The target was a MarR family transcriptional regulator from Alphaproteobacteria.

Target sequence: MAINRTYKPMLDAMGITYPQYLVLSVLGENDGATVGAIAQRLFLESSTVTPPVKRLEQAGLVTRQRSAEDERQVQVRLTDAGRALLTECDCLGQTMFARSGMTAEQLDDLNHRVQGLRAKLVE

Starting minibinder sequence: SNNNGENNFLLSLWISIARAYKEAGFSKKEISAGMAVFVVMFDTDDEEEIERAAEEEIKDFSDDEREKVREMIDFFKHL

Predicted structure:
Amino acid sequence: MAINRTYKPMLDAMGITYPQYLVLSVLGENDGATVGAIAQRLFLESSTVTPPVKRLEQAGLVTRQRSAEDERQVQVRLTDAGRALLTECDCLGQTMFARSGMTAEQLDDLNHRVQGLRAKLVE
Amino acid sequence: SNNNGENNFLLSLWISIARAYKEAGFSKKEISAGMAVFVVMFDTDDEEEIERAAEEEIKDFSDDEREKVREMIDFFKHL
């Protein structure tokens, strides 16, 4: 796949997996989101999201806290290290995109394939 | 490029794919399984490893559910 040639080296350099990056990215949009909200945003079950959240916590990149408003809900927050790593991922991803063989045409082709999928599935 | 370029392409791609299948009537179970295999395919080109991961995700699925997840996997191969 063209996308992993560009972005897997970035993730490997940062020492995180694709699911971990997705969790961090969702928290970048909505820090303090519950595990359920992260799962809903990613179209995944909460049971699928819990392992990468736990590994991010073990790495010191996020914290988990029970909600003061509903202790059945677990809120996830970026630490300073998690926020810094997300910023570094964004910078490195942009640099690797500029240096890699992934041109604007290749990115447009990927977007076109996804839109073609939508049209095909809705027929 | 500018801010109109994708600042978080990996997240946007993930959501666009998953949303397309949800709109097509795929269940959350089917989408979650297919997206789990997509993660494996992101990390490796080893077809045996990918097949093993796919079977683990869908081992208890009905024939119709398995076919839907296999369609997702086939799309990912050409992505």

All structures here were computed, and every effect came from comparing predicted interfaces rather than from measurement.

The first candidate was Arg19Gln, in the binder's first helix, where the arginine lay against target Phe43 and near the like charge of target Arg41. The binder carrying it was predicted to match the starting design, which was retained. Glutamine removed the charge but only grazed Phe43, so any relief from repulsion may have been offset by lost packing.

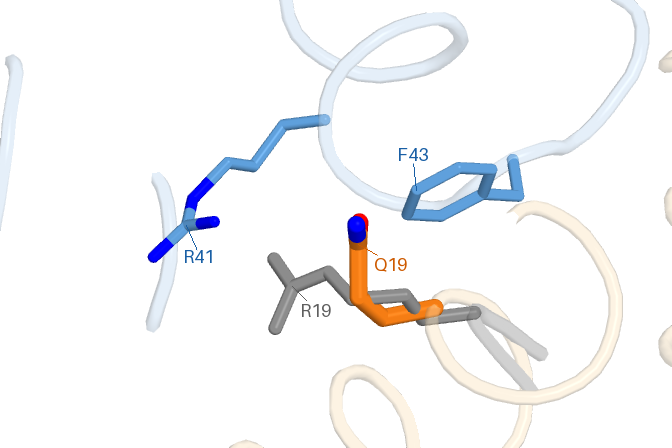
Arg19Gln beside target Arg41 and Phe43, with the old side chain gray, the new one orange and target residues blue. Only one of the repeated predictions is pictured each time, with dashes for its possible hydrogen bonds; the discussion ignores those that don't recur across predictions.

Next came Ala18Gly, one position along, where the alanine also rested on target Phe43. With this edit, modelled binding strengthened, and the candidate became the best design so far. Glycine hardly reached Phe43, but in the binder's second helix Ile31 now met that ring and Ser32 hydrogen-bonded to target Glu45, while binder Lys22 and Lys28 lost their packing there. Removing the methyl group perhaps let this target loop settle differently against the two helices.

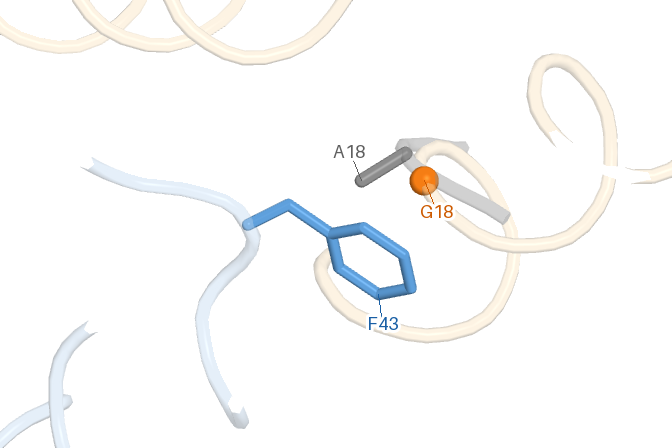
Ala18Gly beside target Phe43.

In Leu10Lys + Lys22Arg + Ala36Leu, the original leucine sat among target Tyr7, Tyr18 and Tyr21, while the lysine skimmed target Phe43 and the alanine skimmed target Leu44 and Thr48. For this binder, the combination hindered predicted binding and was dropped. Arg22 and Leu36 gained packing on Phe43 and Thr48 respectively, but Lys10 lost both the packing and the backbone hydrogen bond to Tyr18. A charge among aromatic rings was a plausible cost, though that edit was not isolated.

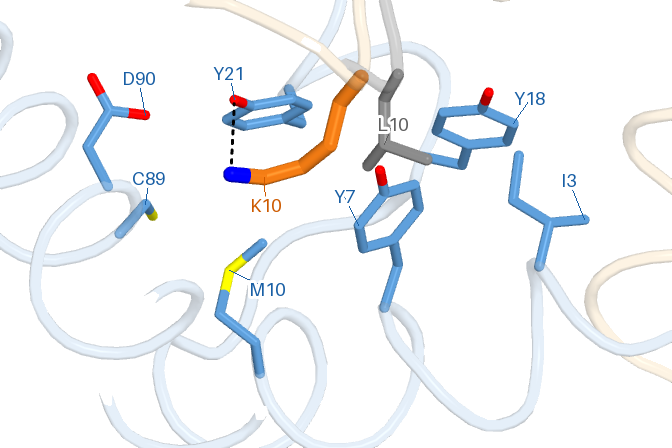
Leu10Lys with surrounding target residues, including Tyr7, Tyr18 and Tyr21.

Phe9Tyr + Ser16Arg + Leu79Ile changed a phenylalanine lying against target Tyr7, Leu107 and Leu110, a serine just within reach of target Val114 and Arg118, and the terminal leucine on target Leu110. Basically, the edits moved computed binding nowhere, and they were not kept. Tyr9 held the same partners, Arg16 hydrogen-bonded to target Asn111, and Ile79 made backbone hydrogen bonds with target Ala2 and Ile3. The contacts did not explain why these additions brought no gain.

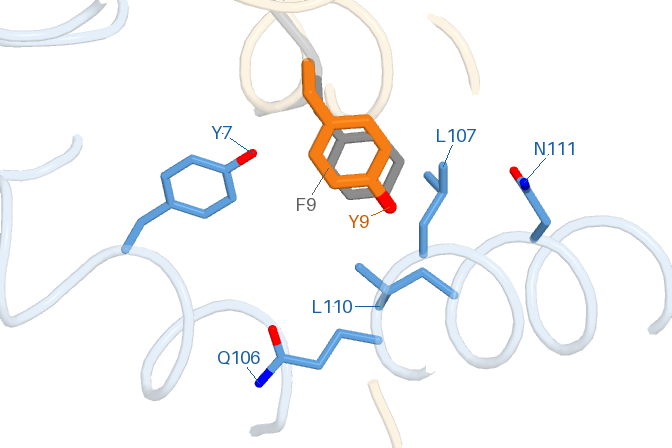
Phe9Tyr among target Tyr7, Gln106, Leu107, Leu110 and Asn111.

Gly18Glu + Ala36Ser + Phe38Tyr replaced the glycine near target Phe43, the alanine near target Leu44 and Thr48, and a second-helix phenylalanine touching target Met1. The set was predicted to be strongly affinity-reducing and was discarded. Glu18 pressed against Phe43, Ser36 had no lasting partner, and Tyr38 hydrogen-bonded to target Tyr18. Binder Ser32 also let go of target Glu45. A carboxylate beside an aromatic ring, on a loop bearing its own glutamate, may have been unfavorable, but any of the edits could have contributed.

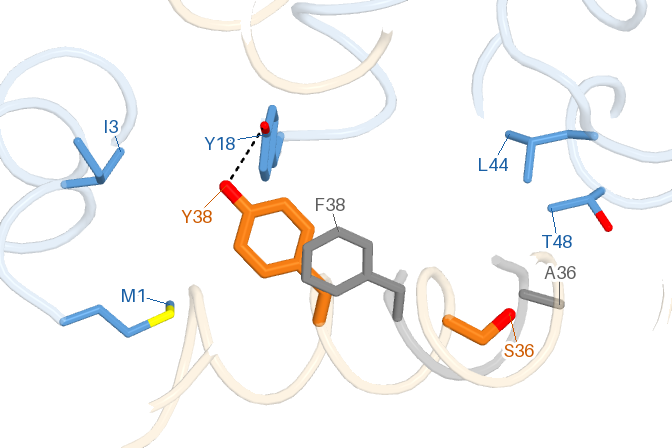
Phe38Tyr and Ala36Ser with target Met1, Ile3, Tyr18, Leu44 and Thr48.

Arg19Glu reversed the binder charge that lay close to target Arg41. This candidate was predicted to bind about as well as the best design so far, which stood. The glutamate leaned on target Phe43 without forming a salt bridge to Arg41, and the tie suggested that the neighboring positive charges had cost little.

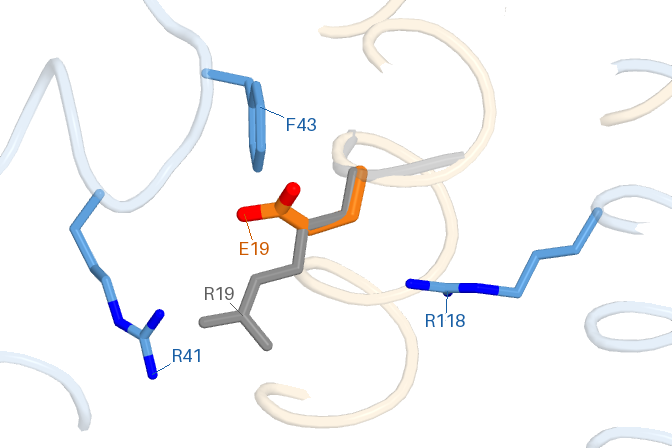
Arg19Glu with target Arg41, Phe43 and Arg118.

Ala20Gln lengthened a first-helix side chain that touched target Arg118. When it was applied, binding was expected to persist unchanged, so alanine stayed. Glutamine instead reached target Val114, Gln115 and Leu117, apparently trading one patch of the same helix for another of similar value.

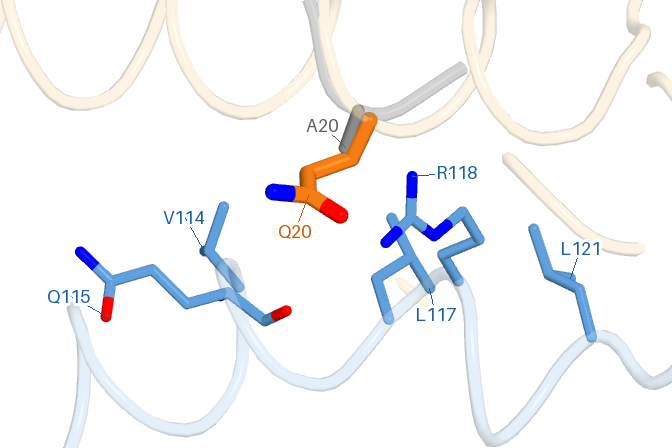
Ala20Gln beside target Val114, Gln115, Leu117, Arg118 and Leu121.

Gly18Asn + Phe75Tyr + Leu79Val involved the glycine beside target Phe43, a fourth-helix phenylalanine on target Leu117 and the terminal leucine on target Leu110. For this binder, the set was modelled as binding-neutral and was left behind. Asn18 contacted Phe43, Tyr75 hydrogen-bonded to the backbone of target Val114, and Val79 engaged the target's N-terminus. Binder Ile31 and Ser32 lost their hold on the Phe43 loop, so gains and losses may have cancelled. In this company, at least, position 18 tolerated a side chain.

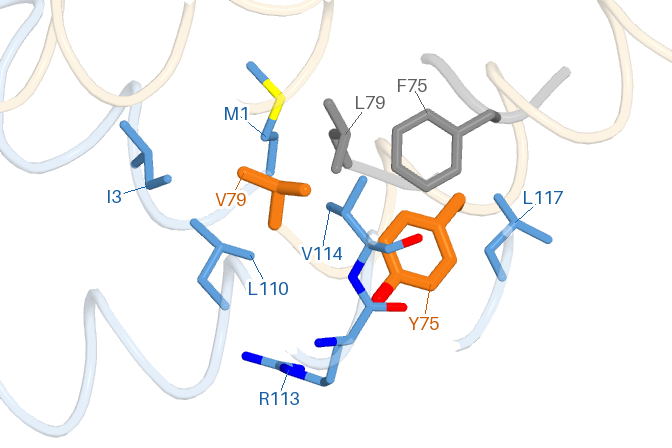
Leu79Val and Phe75Tyr with target Met1, Ile3, Leu110, Arg113, Val114 and Leu117.

Ser16Met + Glu23Gln + Val39Phe altered the serine near target Val114 and Arg118, a glutamate salt-bridged to that arginine, and a valine against target Pro19 and Leu44. In essence, predicted binding went neither up nor down, and nothing was carried forward. Phe39 extended to target Leu22 and Thr48, Gln23 gave up the salt bridge, and Met16 only brushed target Leu107 and Asn111. Extra packing might have balanced the lost charge pair, or neither mattered much.

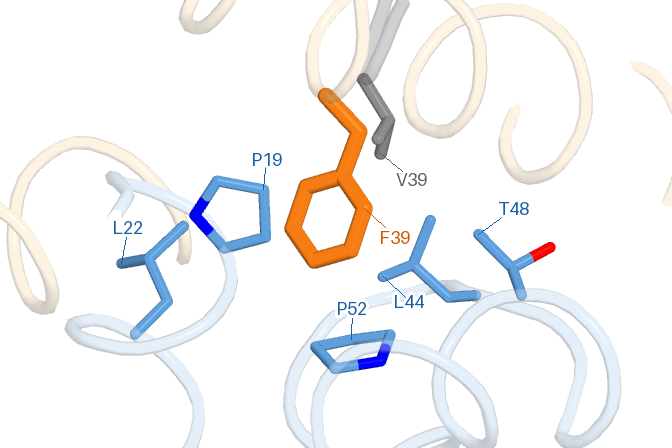
Val39Phe among target Pro19, Leu22, Leu44, Thr48 and Pro52.

In Gly5Met + Phe42Met + Asp43Glu, the loop glycine and second-helix aspartate had no consistent target partners, whereas the phenylalanine touched target Met1, Ile3, Asn4 and Tyr18. The combination was computed to be affinity-enhancing and joined Ala18Gly in the best design so far. Met5 remained unengaged, Met42 rested on Tyr18 alone, and Glu43 met target Thr17 and hydrogen-bonded to the backbone of Tyr18. Swapping a rigid ring for a flexible methionine may have let this end of the helix fit better, but this candidate could not separate the edits.

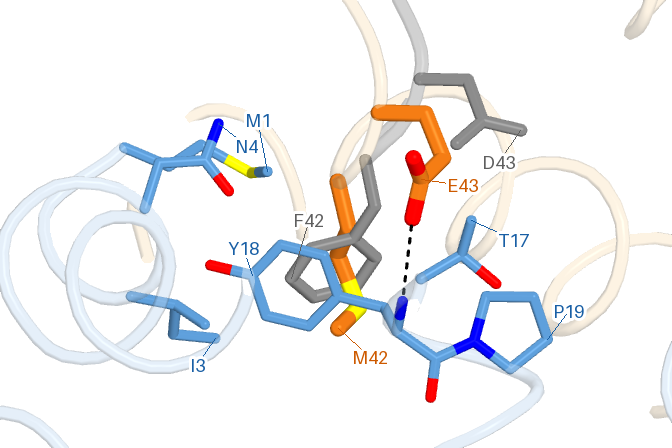
Phe42Met and Asp43Glu with target Met1, Ile3, Asn4, Thr17, Tyr18 and Pro19.

Arg19Glu was then tried on this new background, where the arginine lay on target Phe43 and near target Arg41. The resulting binder matched the best design so far in predicted binding and was not adopted. Glu19 kept the Phe43 contact, again suggesting that charge mattered little at this position.

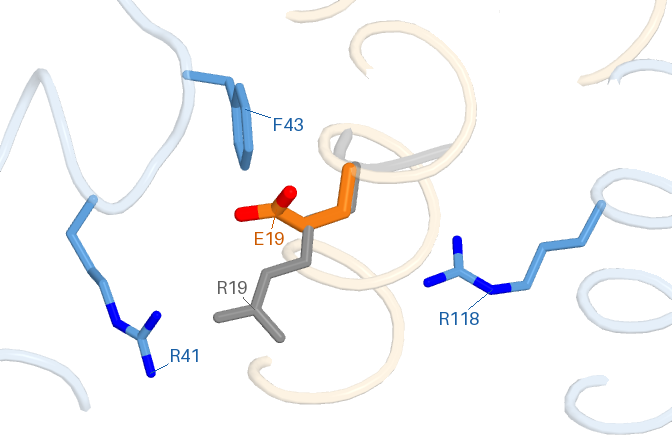
Arg19Glu near target Arg41, Phe43 and Arg118.

Met5Arg changed a residue in the binder's N-terminal loop that had no stable contact with the target. With arginine in place, binding was expected to hold steady, and methionine was retained. Arginine found no partner either, which probably explained the indifference.

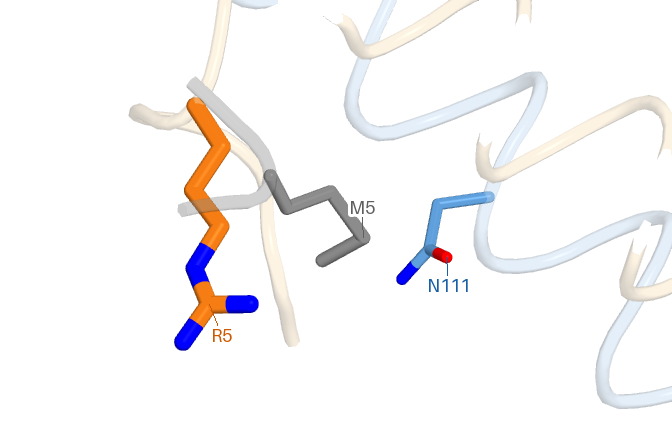
Met5Arg with target Asn111.

Asp45Ser removed a charge from a binder loop, where the aspartate only grazed target Asn4. For this binder, the edit was predicted to be neutral, and it was not kept. Serine made no persistent contact, so the original touch had probably contributed little.

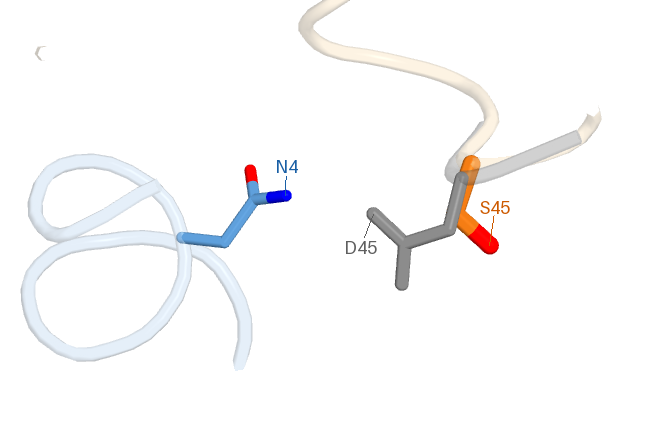
Asp45Ser with target Asn4.

Glu23Asp shortened the first-helix side chain that formed a salt bridge with target Arg118. Basically, computed binding did not budge, and glutamate remained. Aspartate made the same salt bridge, while binder Lys22 came to rest on target Phe43. The long, flexible arginine could presumably meet either acid.

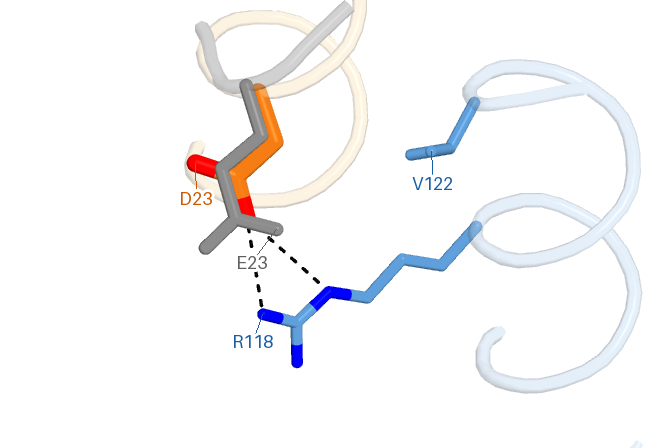
Glu23Asp with target Arg118 and Val122.

Ala36Gln enlarged the second-helix alanine that just reached target Leu44 and Thr48. The edit was modelled as affinity-neutral, leaving the best design so far in place. Glutamine lay along target Leu44, Glu45 and Thr48, hydrogen-bonding to the Glu45 backbone and to Thr48. Those bonds may only have repaid the cost of stripping water from a flexible polar side chain and fixing it in place.

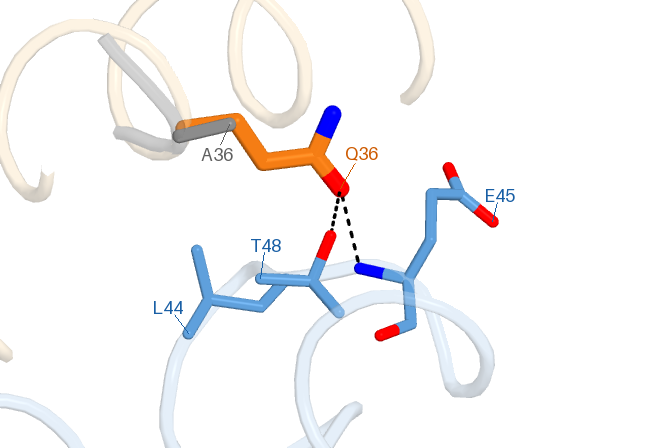
Ala36Gln beside target Leu44, Glu45 and Thr48.

Met42Arg replaced the second-helix methionine resting on target Tyr18. The binder carrying it fell short of the best design so far in predicted binding, so methionine stayed. Arginine still touched Tyr18 and added target Asn4, but contacts shifted along the binder's first helix. Although some were gained, Leu10 lost its backbone hydrogen bond to target Tyr7 and its packing on target Leu22, and Leu13 parted from target Val114. A charged group seemed to suit this largely nonpolar patch poorly, perhaps disturbing how the neighboring helix sat.

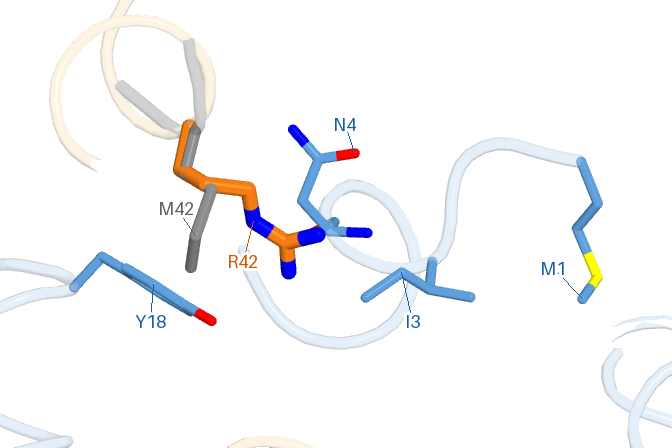
Met42Arg with target Met1, Ile3, Asn4 and Tyr18.

Met5Gln returned to the binder's N-terminal loop, where the methionine had no regular target partner. With this edit, binding was expected to stay about the same, and the candidate was not taken forward. Glutamine was just as unengaged, as would be natural for a position lying outside the interface.

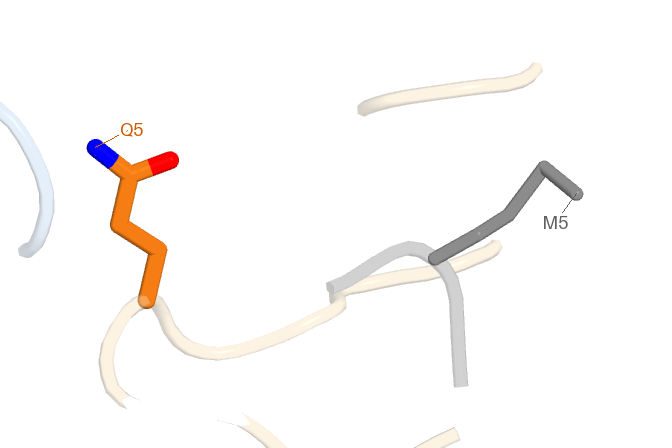
Met5Gln, with the old binder laid onto the new pose and no target residue near enough to draw.

Ala24Val + Ser32Arg + Met42Arg changed an alanine on target Leu121, the serine that touched target Leu44 and hydrogen-bonded to target Glu45, and the methionine on target Tyr18. Together the edits hindered predicted binding and were set aside. Val24 added target Arg118 and Arg32 formed a salt bridge with Glu45, yet Arg42 again reached target Asn4 and binder Leu10 again lost its contacts with target Leu22 and, through its backbone, Tyr7. Having lowered predicted binding alone, Met42Arg was the likeliest cause.

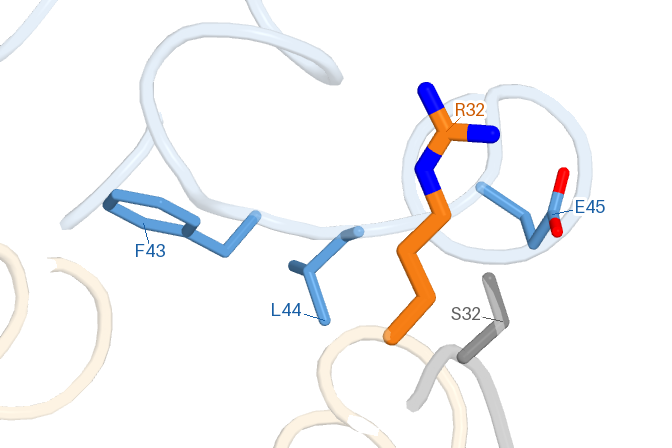
Ser32Arg beside target Phe43, Leu44 and Glu45.

In Trp14His + Ile15Leu + Glu43Asp, the tryptophan lay among target Leu22, Leu42 and Leu44 and hydrogen-bonded to the Leu42 backbone. The isoleucine touched target Arg41, and the glutamate met target Thr17 and the Tyr18 backbone. Overall, the edits pushed modelled binding neither way and were not kept. His14 preserved the backbone bond and added one to Tyr18 but lost Leu44, while Leu15 reached both Arg41 and Leu42. Asp43 reproduced the glutamate's contacts, suggesting that the longer acid was not needed for them.

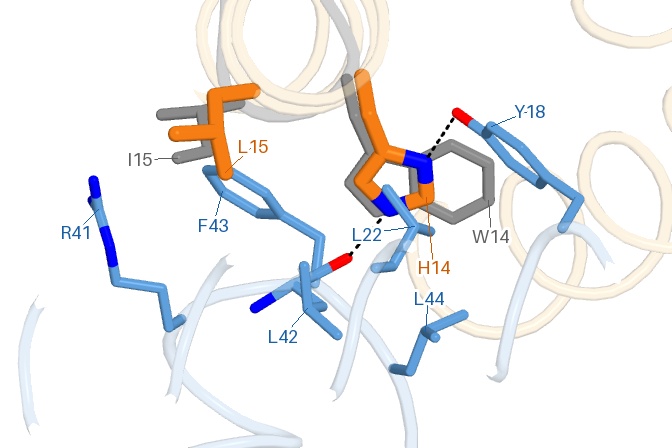
Trp14His and Ile15Leu with target Tyr18, Leu22, Arg41, Leu42, Phe43 and Leu44.

The best design overall carried Gly5Met + Ala18Gly + Phe42Met + Asp43Glu. It was predicted to bind better than the starting design, with a confidently modelled interface.

Final minibinder sequence: SNNNMENNFLLSLWISIGRAYKEAGFSKKEISAGMAVFVVMMETDDEEEIERAAEEEIKDFSDDEREKVREMIDFFKHL

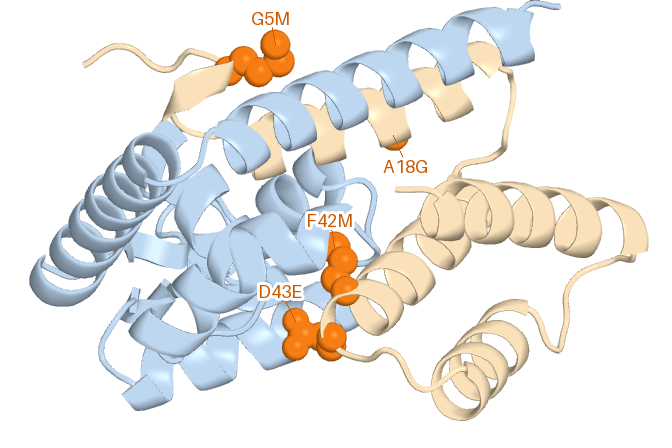
The whole final complex, with the target pale blue, the binder pale orange and the side chains that differ from the start as orange spheres.

The predictions favored a largely nonpolar interface carried by the binder's first helix. Phe9, Leu10, Leu13 and Trp14 covered target Tyr7, Tyr18, Tyr21 and nearby aliphatic residues, while binder Ile17, Tyr21, Ala24, Phe75 and Leu79 lined the target helix from Leu110 to Leu121. Rings were the only side chains tried at binder positions 9 and 14, where tyrosine and histidine were tolerated within combinations. Beside target Phe43, glycine was favored over alanine at position 18, with binder Ile31 and Ser32 holding that loop. Against target Tyr18, the preferred design had a flexible, uncharged methionine at position 42 and an acid at 43 to accept the backbone hydrogen bond.

The clearest thing to avoid was arginine at binder position 42. Lysine at 10 and glutamate at 18 were also suspect, though each appeared only alongside other edits. Positions 5, 19 and 45 were indifferent to the replacements tried, and extra polar contacts, such as those of glutamine at 36, did not by themselves raise predicted binding.